The binder, a minibinder of 69 residues, covers a surface of a nuclease from Sphingopyxis sp. MG made up of arginine-bearing strands, a proline-containing loop, a loop that presents a tyrosine, and one side of a helix. All structures and binding effects described here are computed, and would have to be confirmed by experiment.

Target sequence: MGGASVGEGAEGNACIASVHDGDTFRTCSGERVRLVAQSGPMDAPELPGSPRCHRCDPAPGIAARDRLRVILRQPAKLHCNGTDRYKRALCRVTVNGKDVGDQLVREGHAVIRNDWR

Starting binder sequence: QLSLLDQMEEAWMQFLDALSDQGQEEPTAKQIQSFKQLMKEFEDNPKADGYVPMEVNGKTIKFKMKKNQ

Structure prediction before any mutation:
């Protein structure tokens, strides 16, 4: 094993306890995370039961949540800056060097909300 | 400072956290309906003490919610 690691993920890898929807998950220490993409703020469809899901189609939200669960089974790094009004940490996430938020958008599971910038 | 909708969203997140802590990955349809009914009841008759209890799998969860002033 050569050289000192700089910014390496082994000691910085997140421990993910649960994934609640396609843009929200919780760490093993209990911290809630609101996912942000490198391209900007992002939004995934709401799940059934959310107060914001009055009559939303549940299938896209379930698909996005399930996809994020699969992605986060791999070692993930969090890069957090600030919180939202619910005190969730606003974090960009990388897995295998790829931005998870951008991946979800590219796959059709989320959209970039430039109006949130 | 949170609006009623924001408080209901926070309660929803607390509900999901509680299920996760019990090892349940997602709520059942019955649990979702119970949560929705509780939010409706709070909206119609807010409590002054700032907590709304819900029984989930035999355990009581207390959501921090209070009437907006």
């Amino acid at each position: 094993m050569g050289g000192a690691s700089v910014g390496e993920g082994a000691e910085g890898n997140a421990c993910i306890a649960s994934v609640h929807d396609g843009d929200t998950f919780r760490t093993c220490s209990g911290e809630r995370v609101r996912l942000v993409a490198q391209s900007g703020p992002m939004d995934a469809p709401e799940l059934p039961g959310s107060p914001r899901c009055h009559r939303c189609d549940p299938a896209p939200g379930i698909a996005a949540r399930d996809r994020l669960r699969v992605i986060l089974r791999q070692p993930a790094k969090l890069h957090c800056n600030g919180t939202d009004r619910y005190k969730r940490a606003l974090c960009r996430v990388t897995v295998n060097g790829k931005d998870v938020g951008d991946q979800l958008v590219r796959e059709g599971h989320a959209v970039i909300r430039n109006d949130w910038r | 400072q949170l609006s009623l909708l924001d408080q209901m969203e926070e309660a929803w997140m607390q509900f999901l956290d509680a299920l996760s802590d019990q090892g349940q990955e997602e709520p059942t349809a019955k649990q979702i309906q119970s949560f929705k009914q509780l939010m409706k009841e709070f909206e119609d008759n807010p409590k002054a003490d700032g907590y709304v209890p819900m029984e989930v799998n035999g355990k009581t969860i207390k959501f921090k919610m209070k009437k907006n002033q």

The binder's first helix runs from the target's Pro51 and Tyr86, across His20 and Arg32, to Arg26. The loop that follows reaches the target's Arg65 and Arg69, and the second helix touches its Pro48 and Pro51. Each variant is compared with its parent, the best design up to that point, and replacements are always in the binder.

## Variant 1: positions 12, 16 and 25

For Trp12 to Ile, Leu16 to Pro and Glu25 to Asp, the predicted verdict is much worse binding. In the parent, Trp12 lies along the target's loop from Pro48 to Pro51, Leu16 rests on target His20, and Glu25 makes a backbone hydrogen bond with target Arg69. The variant cannot be placed reliably. Isoleucine offers less surface than tryptophan and proline disrupts helices, so either could be responsible.

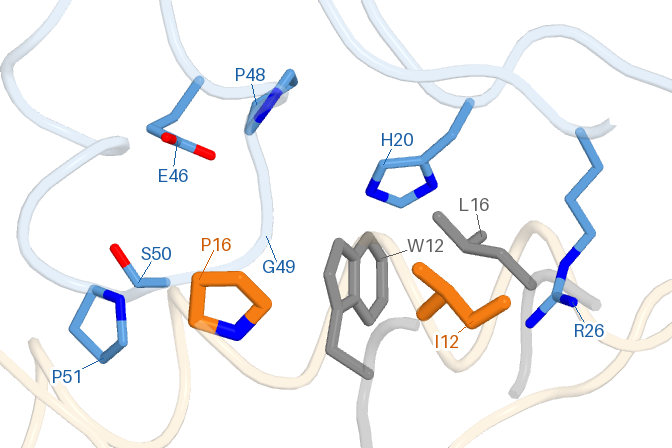
Trp12 to Ile and Leu16 to Pro near target His20 and Pro48 to Pro51, with old side chains gray, new ones orange and target residues blue. Throughout, dashed lines are the polar contacts of just the one model drawn; the text follows the consensus of the predictions, so the two can differ.

## Variant 2: positions 25 and 26

One would expect the variant with Glu25 to Lys and Glu26 to Asn to bind more tightly than its parent. Lys25 keeps the backbone hydrogen bond to target Arg69, despite the reversed charge. Asn26 trades a salt bridge with target Arg65 for hydrogen bonds to both Arg65 and Arg69. A short amide may fit these arginines better, though the two replacements are not separated. Both are carried forward.

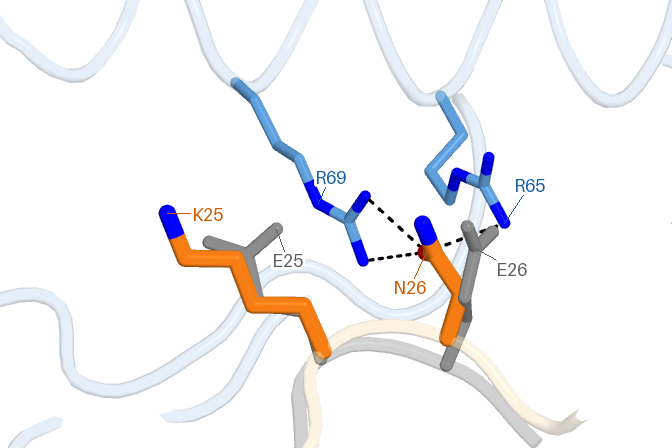
Glu26 to Asn and Glu25 to Lys, with target Arg65 and Arg69.

## Variant 3: positions 5, 10 and 16

Leu5 to Lys, Glu10 to Phe and Leu16 to Val give a large loss in predicted affinity. No dependable pose emerges. The parent sets Leu5 against target Pro51 and Arg52, Glu10 in a salt bridge with Arg32, and Leu16 against His20. Lysine would bring positive charge near Arg52, and valine is shorter and less suited to a helix than leucine, but the blame cannot be divided.

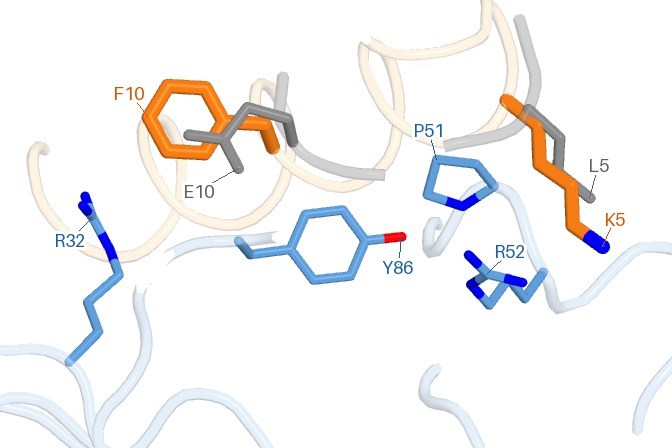
Leu5 to Lys and Glu10 to Phe, with target Arg32, Pro51, Arg52 and Tyr86.

## Variant 4: positions 17 and 32

With Asp17 to Trp and Ile32 to Met, modelled binding worsens sharply. The parent's Asp17 hydrogen-bonds to target His20 and forms salt bridges with Arg26 and Arg32, while Ile32 touches target Pro48. The variant has no convincing placement. A bulky, uncharged ring in place of that carboxylate seems the likelier cause.

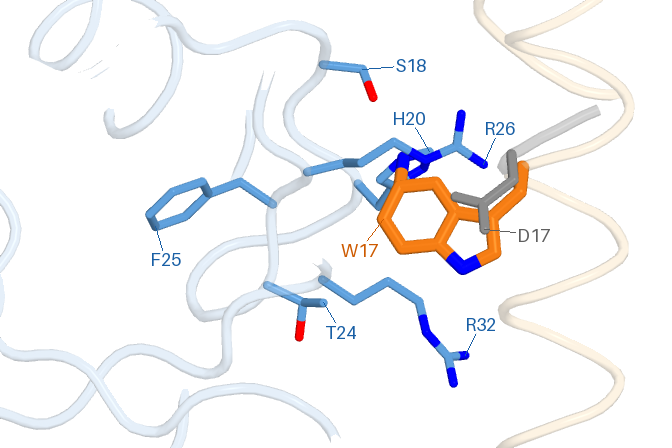
Asp17 to Trp, with target His20, Arg26 and Arg32.

## Variant 5: positions 10 and 43

The variant carrying Glu10 to Leu and Glu43 to Lys is expected to hold the target more tightly. Leu10 gives up the salt bridge with target Arg32 and only grazes it, while binder Glu9 gains contact with target Arg52. Position 43, in the second helix, makes no consistent contact before or after. The contacts do not readily explain the gain, but that salt bridge appears dispensable. This variant becomes the parent.

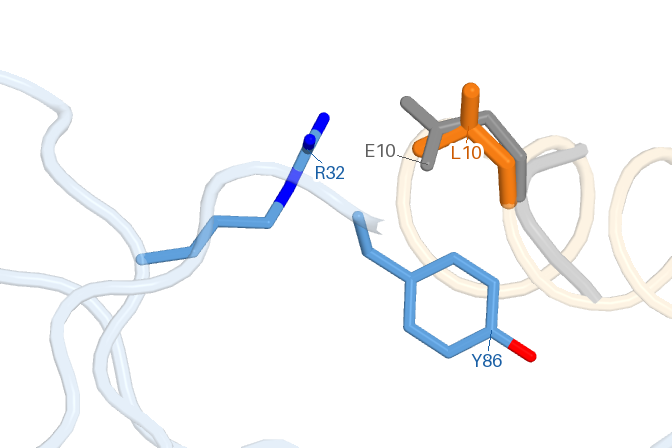
Glu10 to Leu, with target Arg32 and Tyr86.

## Variant 6: positions 2 and 9

Leu2 to Met and Glu9 to Met lead to a steep fall in predicted affinity. In the parent, Leu2 leans on target Arg85, and Glu9 hydrogen-bonds to Ser50 and lies against Arg52 and Tyr86. The variant finds no reliable pose. Methionine removes a like charge near target Glu46, but perhaps the polar contact it sacrifices matters more.

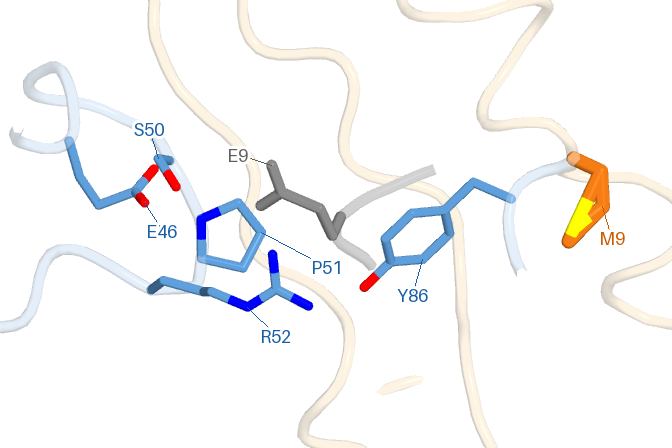
Glu9 to Met, laid onto the earlier design's pose, with target Glu46, Ser50, Arg52 and Tyr86.

## Variant 7: positions 14, 18 and 20

The computed verdict on Gln14 to Glu, Ala18 to Val and Ser20 to His is improved binding. Ser20 only skims the target's strands, whereas the new histidine hydrogen-bonds to target Ser18 and nestles against it and the target's own His20. Binder Leu10 also now meets target Tyr86. Position 14 still just brushes target Arg32, and position 18 has no lasting contact. The histidine's reach is the most visible explanation, though it is not tested alone. All three pass into the new parent.

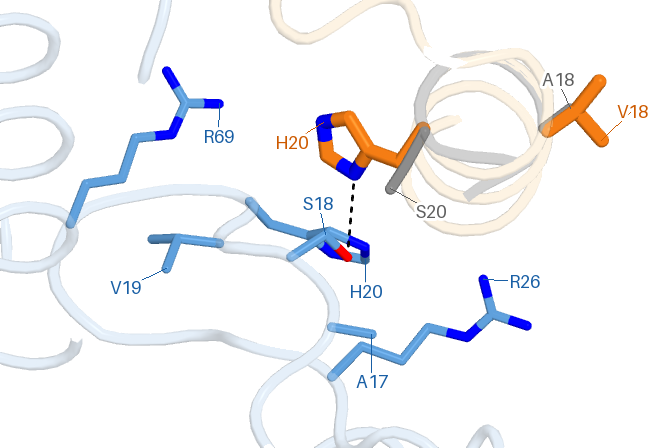
Ser20 to His and Ala18 to Val, with target Ser18, His20 and Arg26.

## Variant 8: positions 12 and 16

With Trp12 to Tyr and Leu16 to Tyr, one would expect weaker binding than the parent's. Both tyrosines keep the old contacts and add hydrogen bonds to the target's backbone, Tyr12 at Leu47 and Tyr16 at Pro48. However, binder Glu9, Asp17 and His20 lose their hydrogen bonds to target Ser50, His20 and Ser18, respectively. Accommodating the new rings may shift the helix, costing more than it earns.

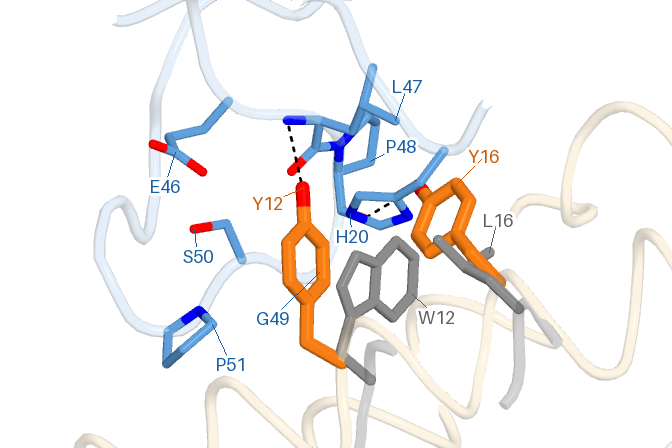
Trp12 to Tyr and Leu16 to Tyr, with target His20 and Leu47 to Pro51.

## Variant 9: positions 2, 8 and 21

Leu2 to Asn, Met8 to Tyr and Asp21 to Glu bring a large predicted loss of affinity. Tyr8 still covers target Pro51, but Asn2 lets go of target Arg85, and Glu21 loses the salt bridge with target Arg26. Binder Met13 also slips off target His20 and Arg88, and Glu9 loses its bond to Ser50. Since glutamate keeps the charge, the Arg26 pairing may depend on side-chain length too.

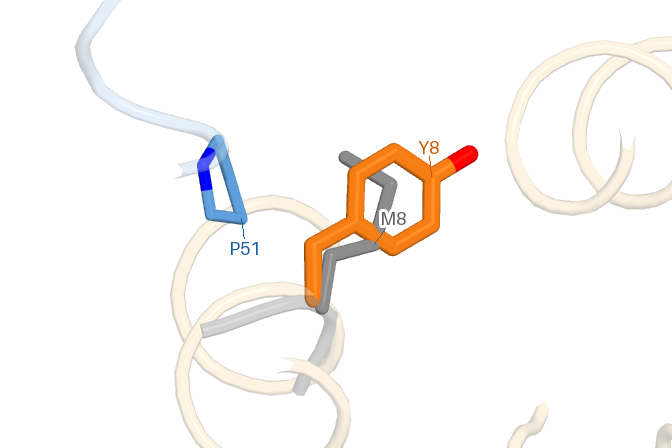
Met8 to Tyr, with target Pro51.

## Variant 10: positions 10, 13 and 21

Under Leu10 to Lys, Met13 to Phe and Asp21 to Gln, predicted binding is far worse. Met13 sits among the target's His20, Arg32, Tyr86 and Arg88, whereas Phe13 touches Thr24 instead. Lys10 leaves target Tyr86, as does binder Glu9, and neutral Gln21 cannot keep the salt bridge to target Arg26. Together these losses presumably outweigh the new contacts of binder Leu2 with Tyr86 and Trp12 with Pro48.

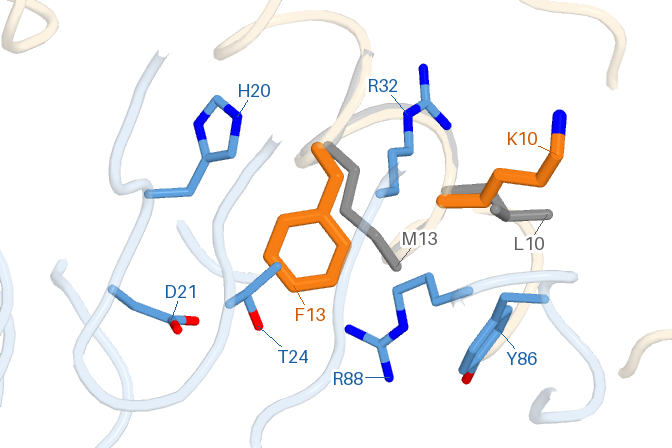
Met13 to Phe and Leu10 to Lys, with target His20, Thr24, Arg32, Tyr86 and Arg88.

## Variant 11: positions 2 and 13

The Leu2 to Ile and Met13 to Trp variant is expected to bind less tightly. Trp13 keeps methionine's partners, but Ile2 hardly reaches target Arg85, and the binder's His20 parts from the target's His20. A flexible methionine may settle into this site with less disturbance than a rigid ring, although position 2 could also account for the decline.

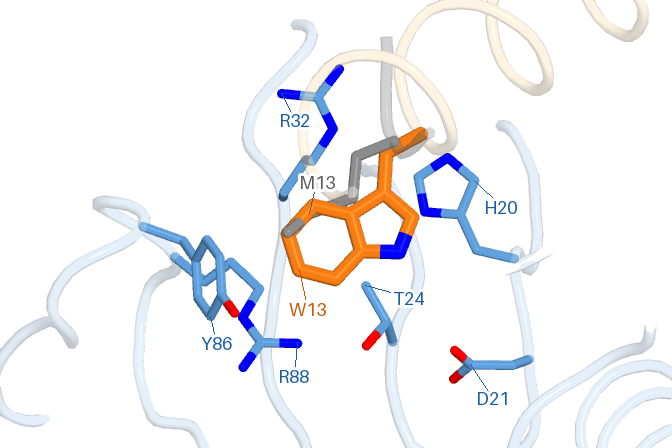
Met13 to Trp, with target His20, Arg32, Tyr86 and Arg88.

## Variant 12: positions 21 and 26

Asp21 to Arg with Asn26 to Gln produces a large drop in computed affinity. Arg21 puts a positive charge beside target Arg26, probably turning attraction into repulsion. The longer Gln26 keeps the hydrogen bond to target Arg65 but not to Arg69. Binder Met13 loses touch with target His20, and moving Lys25 away from the like charge of target Arg73 does not compensate.

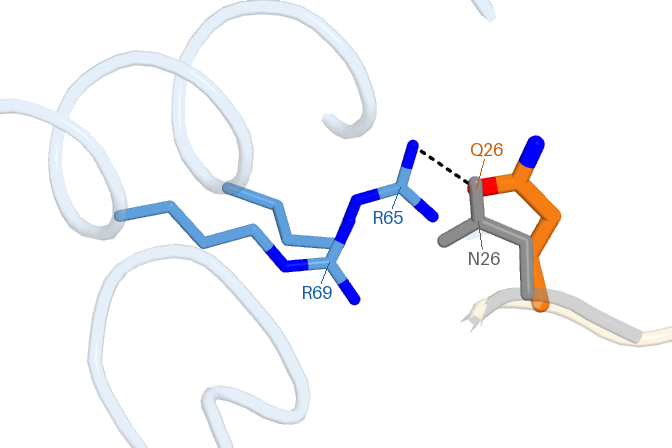
Asn26 to Gln, with target Arg65 and Arg69.

## Variant 13: positions 9 and 17

For Glu9 to Asp and Asp17 to Glu, the modelled verdict is worse binding. Asp9 exchanges the hydrogen bond to target Ser50 for one to Tyr86 and a salt bridge with Arg52. Glu17 keeps the salt bridge to target Arg32, but loses the one to Arg26 and the hydrogen bond to target His20. Binder His20 also loses its bond to target Ser18. No charge changes, which points to geometry as the cause.

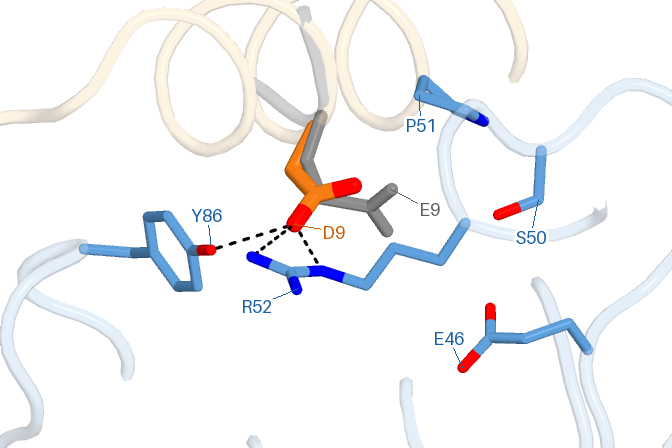
Glu9 to Asp, with target Glu46, Ser50, Arg52 and Tyr86.

## Variant 14: positions 8 and 13

One would expect Met8 to Ile and Met13 to Val to weaken binding greatly. The parent's methionines reach target Pro51 and the site between His20 and Tyr86, respectively, but the variant cannot be positioned with any certainty. Both new side chains are shorter and branch near the backbone, so they may fall short of those surfaces.

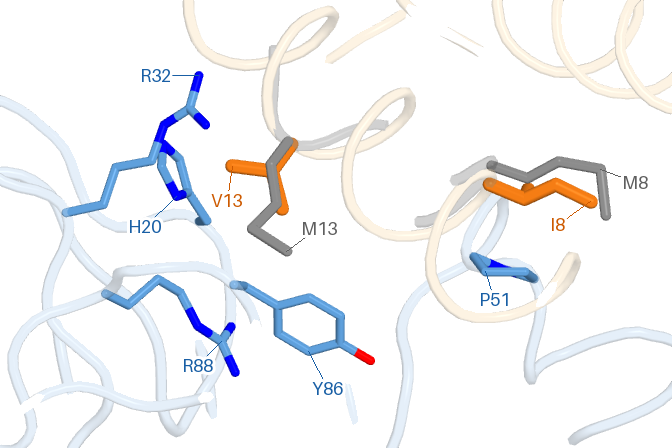
Met13 to Val and Met8 to Ile, with target His20, Arg32, Pro51, Tyr86 and Arg88.

## Variant 15: positions 8, 10 and 17

Met8 to Ile, Leu10 to Ile and Asp17 to Thr amount to a large loss of predicted affinity. Again there is no trustworthy pose. Threonine cannot replace Asp17's salt bridges to target Arg26 and Arg32, and the isoleucines may fit Pro51 and Tyr86 less well. Ile8 is shared with the previous variant, so it too is suspect.

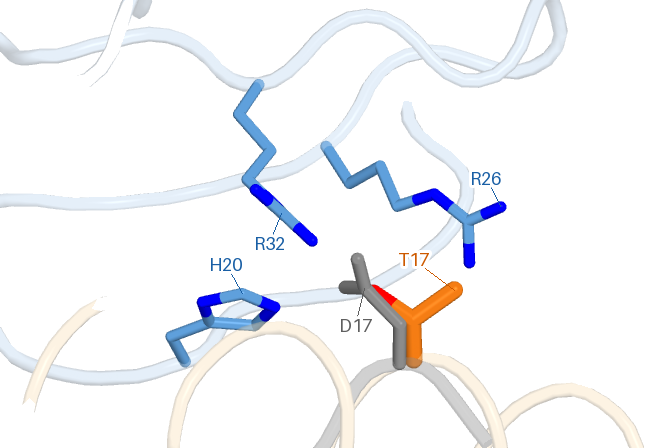
Asp17 to Thr, laid onto the earlier design's pose, with target His20, Arg26 and Arg32.

## Variant 16: positions 6, 14 and 16

With Asp6 to Ser, Glu14 to Gln and Leu16 to His, predicted binding worsens. Ser6 hydrogen-bonds to target Arg85 and Tyr86, but lacks aspartate's salt bridges to Arg52 and Arg85. His16 stays against target His20, and Gln14 remains marginal. The lost charge at position 6 is a plausible cause, though the binder's Glu9, Met13 and Ile32 also shed contacts.

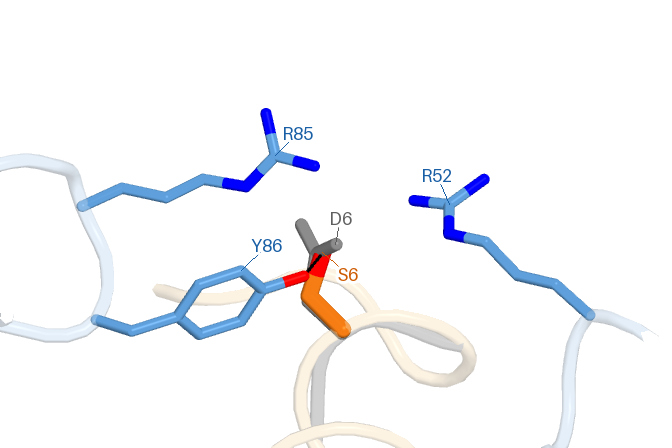
Asp6 to Ser, with target Arg52, Arg85 and Tyr86.

## Variant 17: positions 6, 16 and 17

The variant with Asp6 to Glu, Leu16 to Lys and Asp17 to Val is expected to bind far more weakly. Glu6 still pairs with target Arg85, but loses the salt bridge to Arg52 and the hydrogen bond to Tyr86. Lys16 trades contact with target His20 for a salt bridge to the target's Asp21. Val17 makes none of aspartate's polar bonds, and the new salt bridge presumably cannot offset so much.

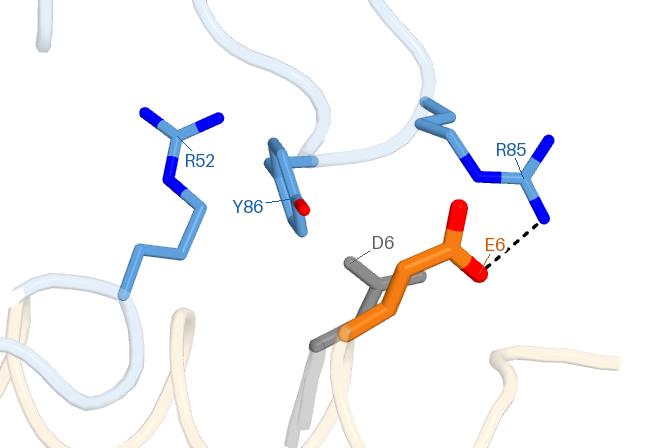
Asp6 to Glu, with target Arg52, Arg85 and Tyr86.

## The resulting design

The best design overall is variant 7, predicted to bind far better than the start, with a confidently modelled interface. It carries Glu10 to Leu, Gln14 to Glu, Ala18 to Val, Ser20 to His, Glu25 to Lys, Glu26 to Asn and Glu43 to Lys.

Final binder sequence: QLSLLDQMELAWMEFLDVLHDQGQKNPTAKQIQSFKQLMKEFKDNPKADGYVPMEVNGKTIKFKMKKNQ

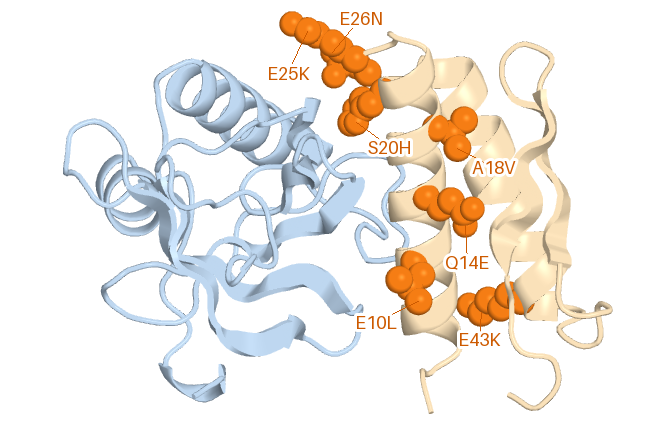
The whole final complex, with the target pale blue, the binder pale orange and side chains that differ from the start as orange spheres.

## What this target wants

The predictions favor short acidic side chains facing the target's arginines: binder Asp6 at Arg52 and Arg85, Asp17 at Arg26 and Arg32, and Asp21 at Arg26. Between these, they favor flexible Met13 among target His20, Arg32, Tyr86 and Arg88, with Leu10 on Tyr86 and Leu16 on His20. The target's Gly49 to Pro51 stretch suits broad nonpolar cover from binder Leu5, Met8 and Trp12, alongside Glu9 bonding to Ser50. At the edges, the favored design has Leu2 on target Arg85, a histidine at position 20 reaching Ser18, and Asn26 spanning Arg65 and Arg69.

Because every replacement came with others, these preferences are inferences. The predictions argue against lengthening or neutralizing the three aspartates, placing positive charge beside target Arg26, putting rings or valine at position 13, and introducing proline into the first helix. They also discourage adding hydrogen bonds at the expense of those the helix already makes.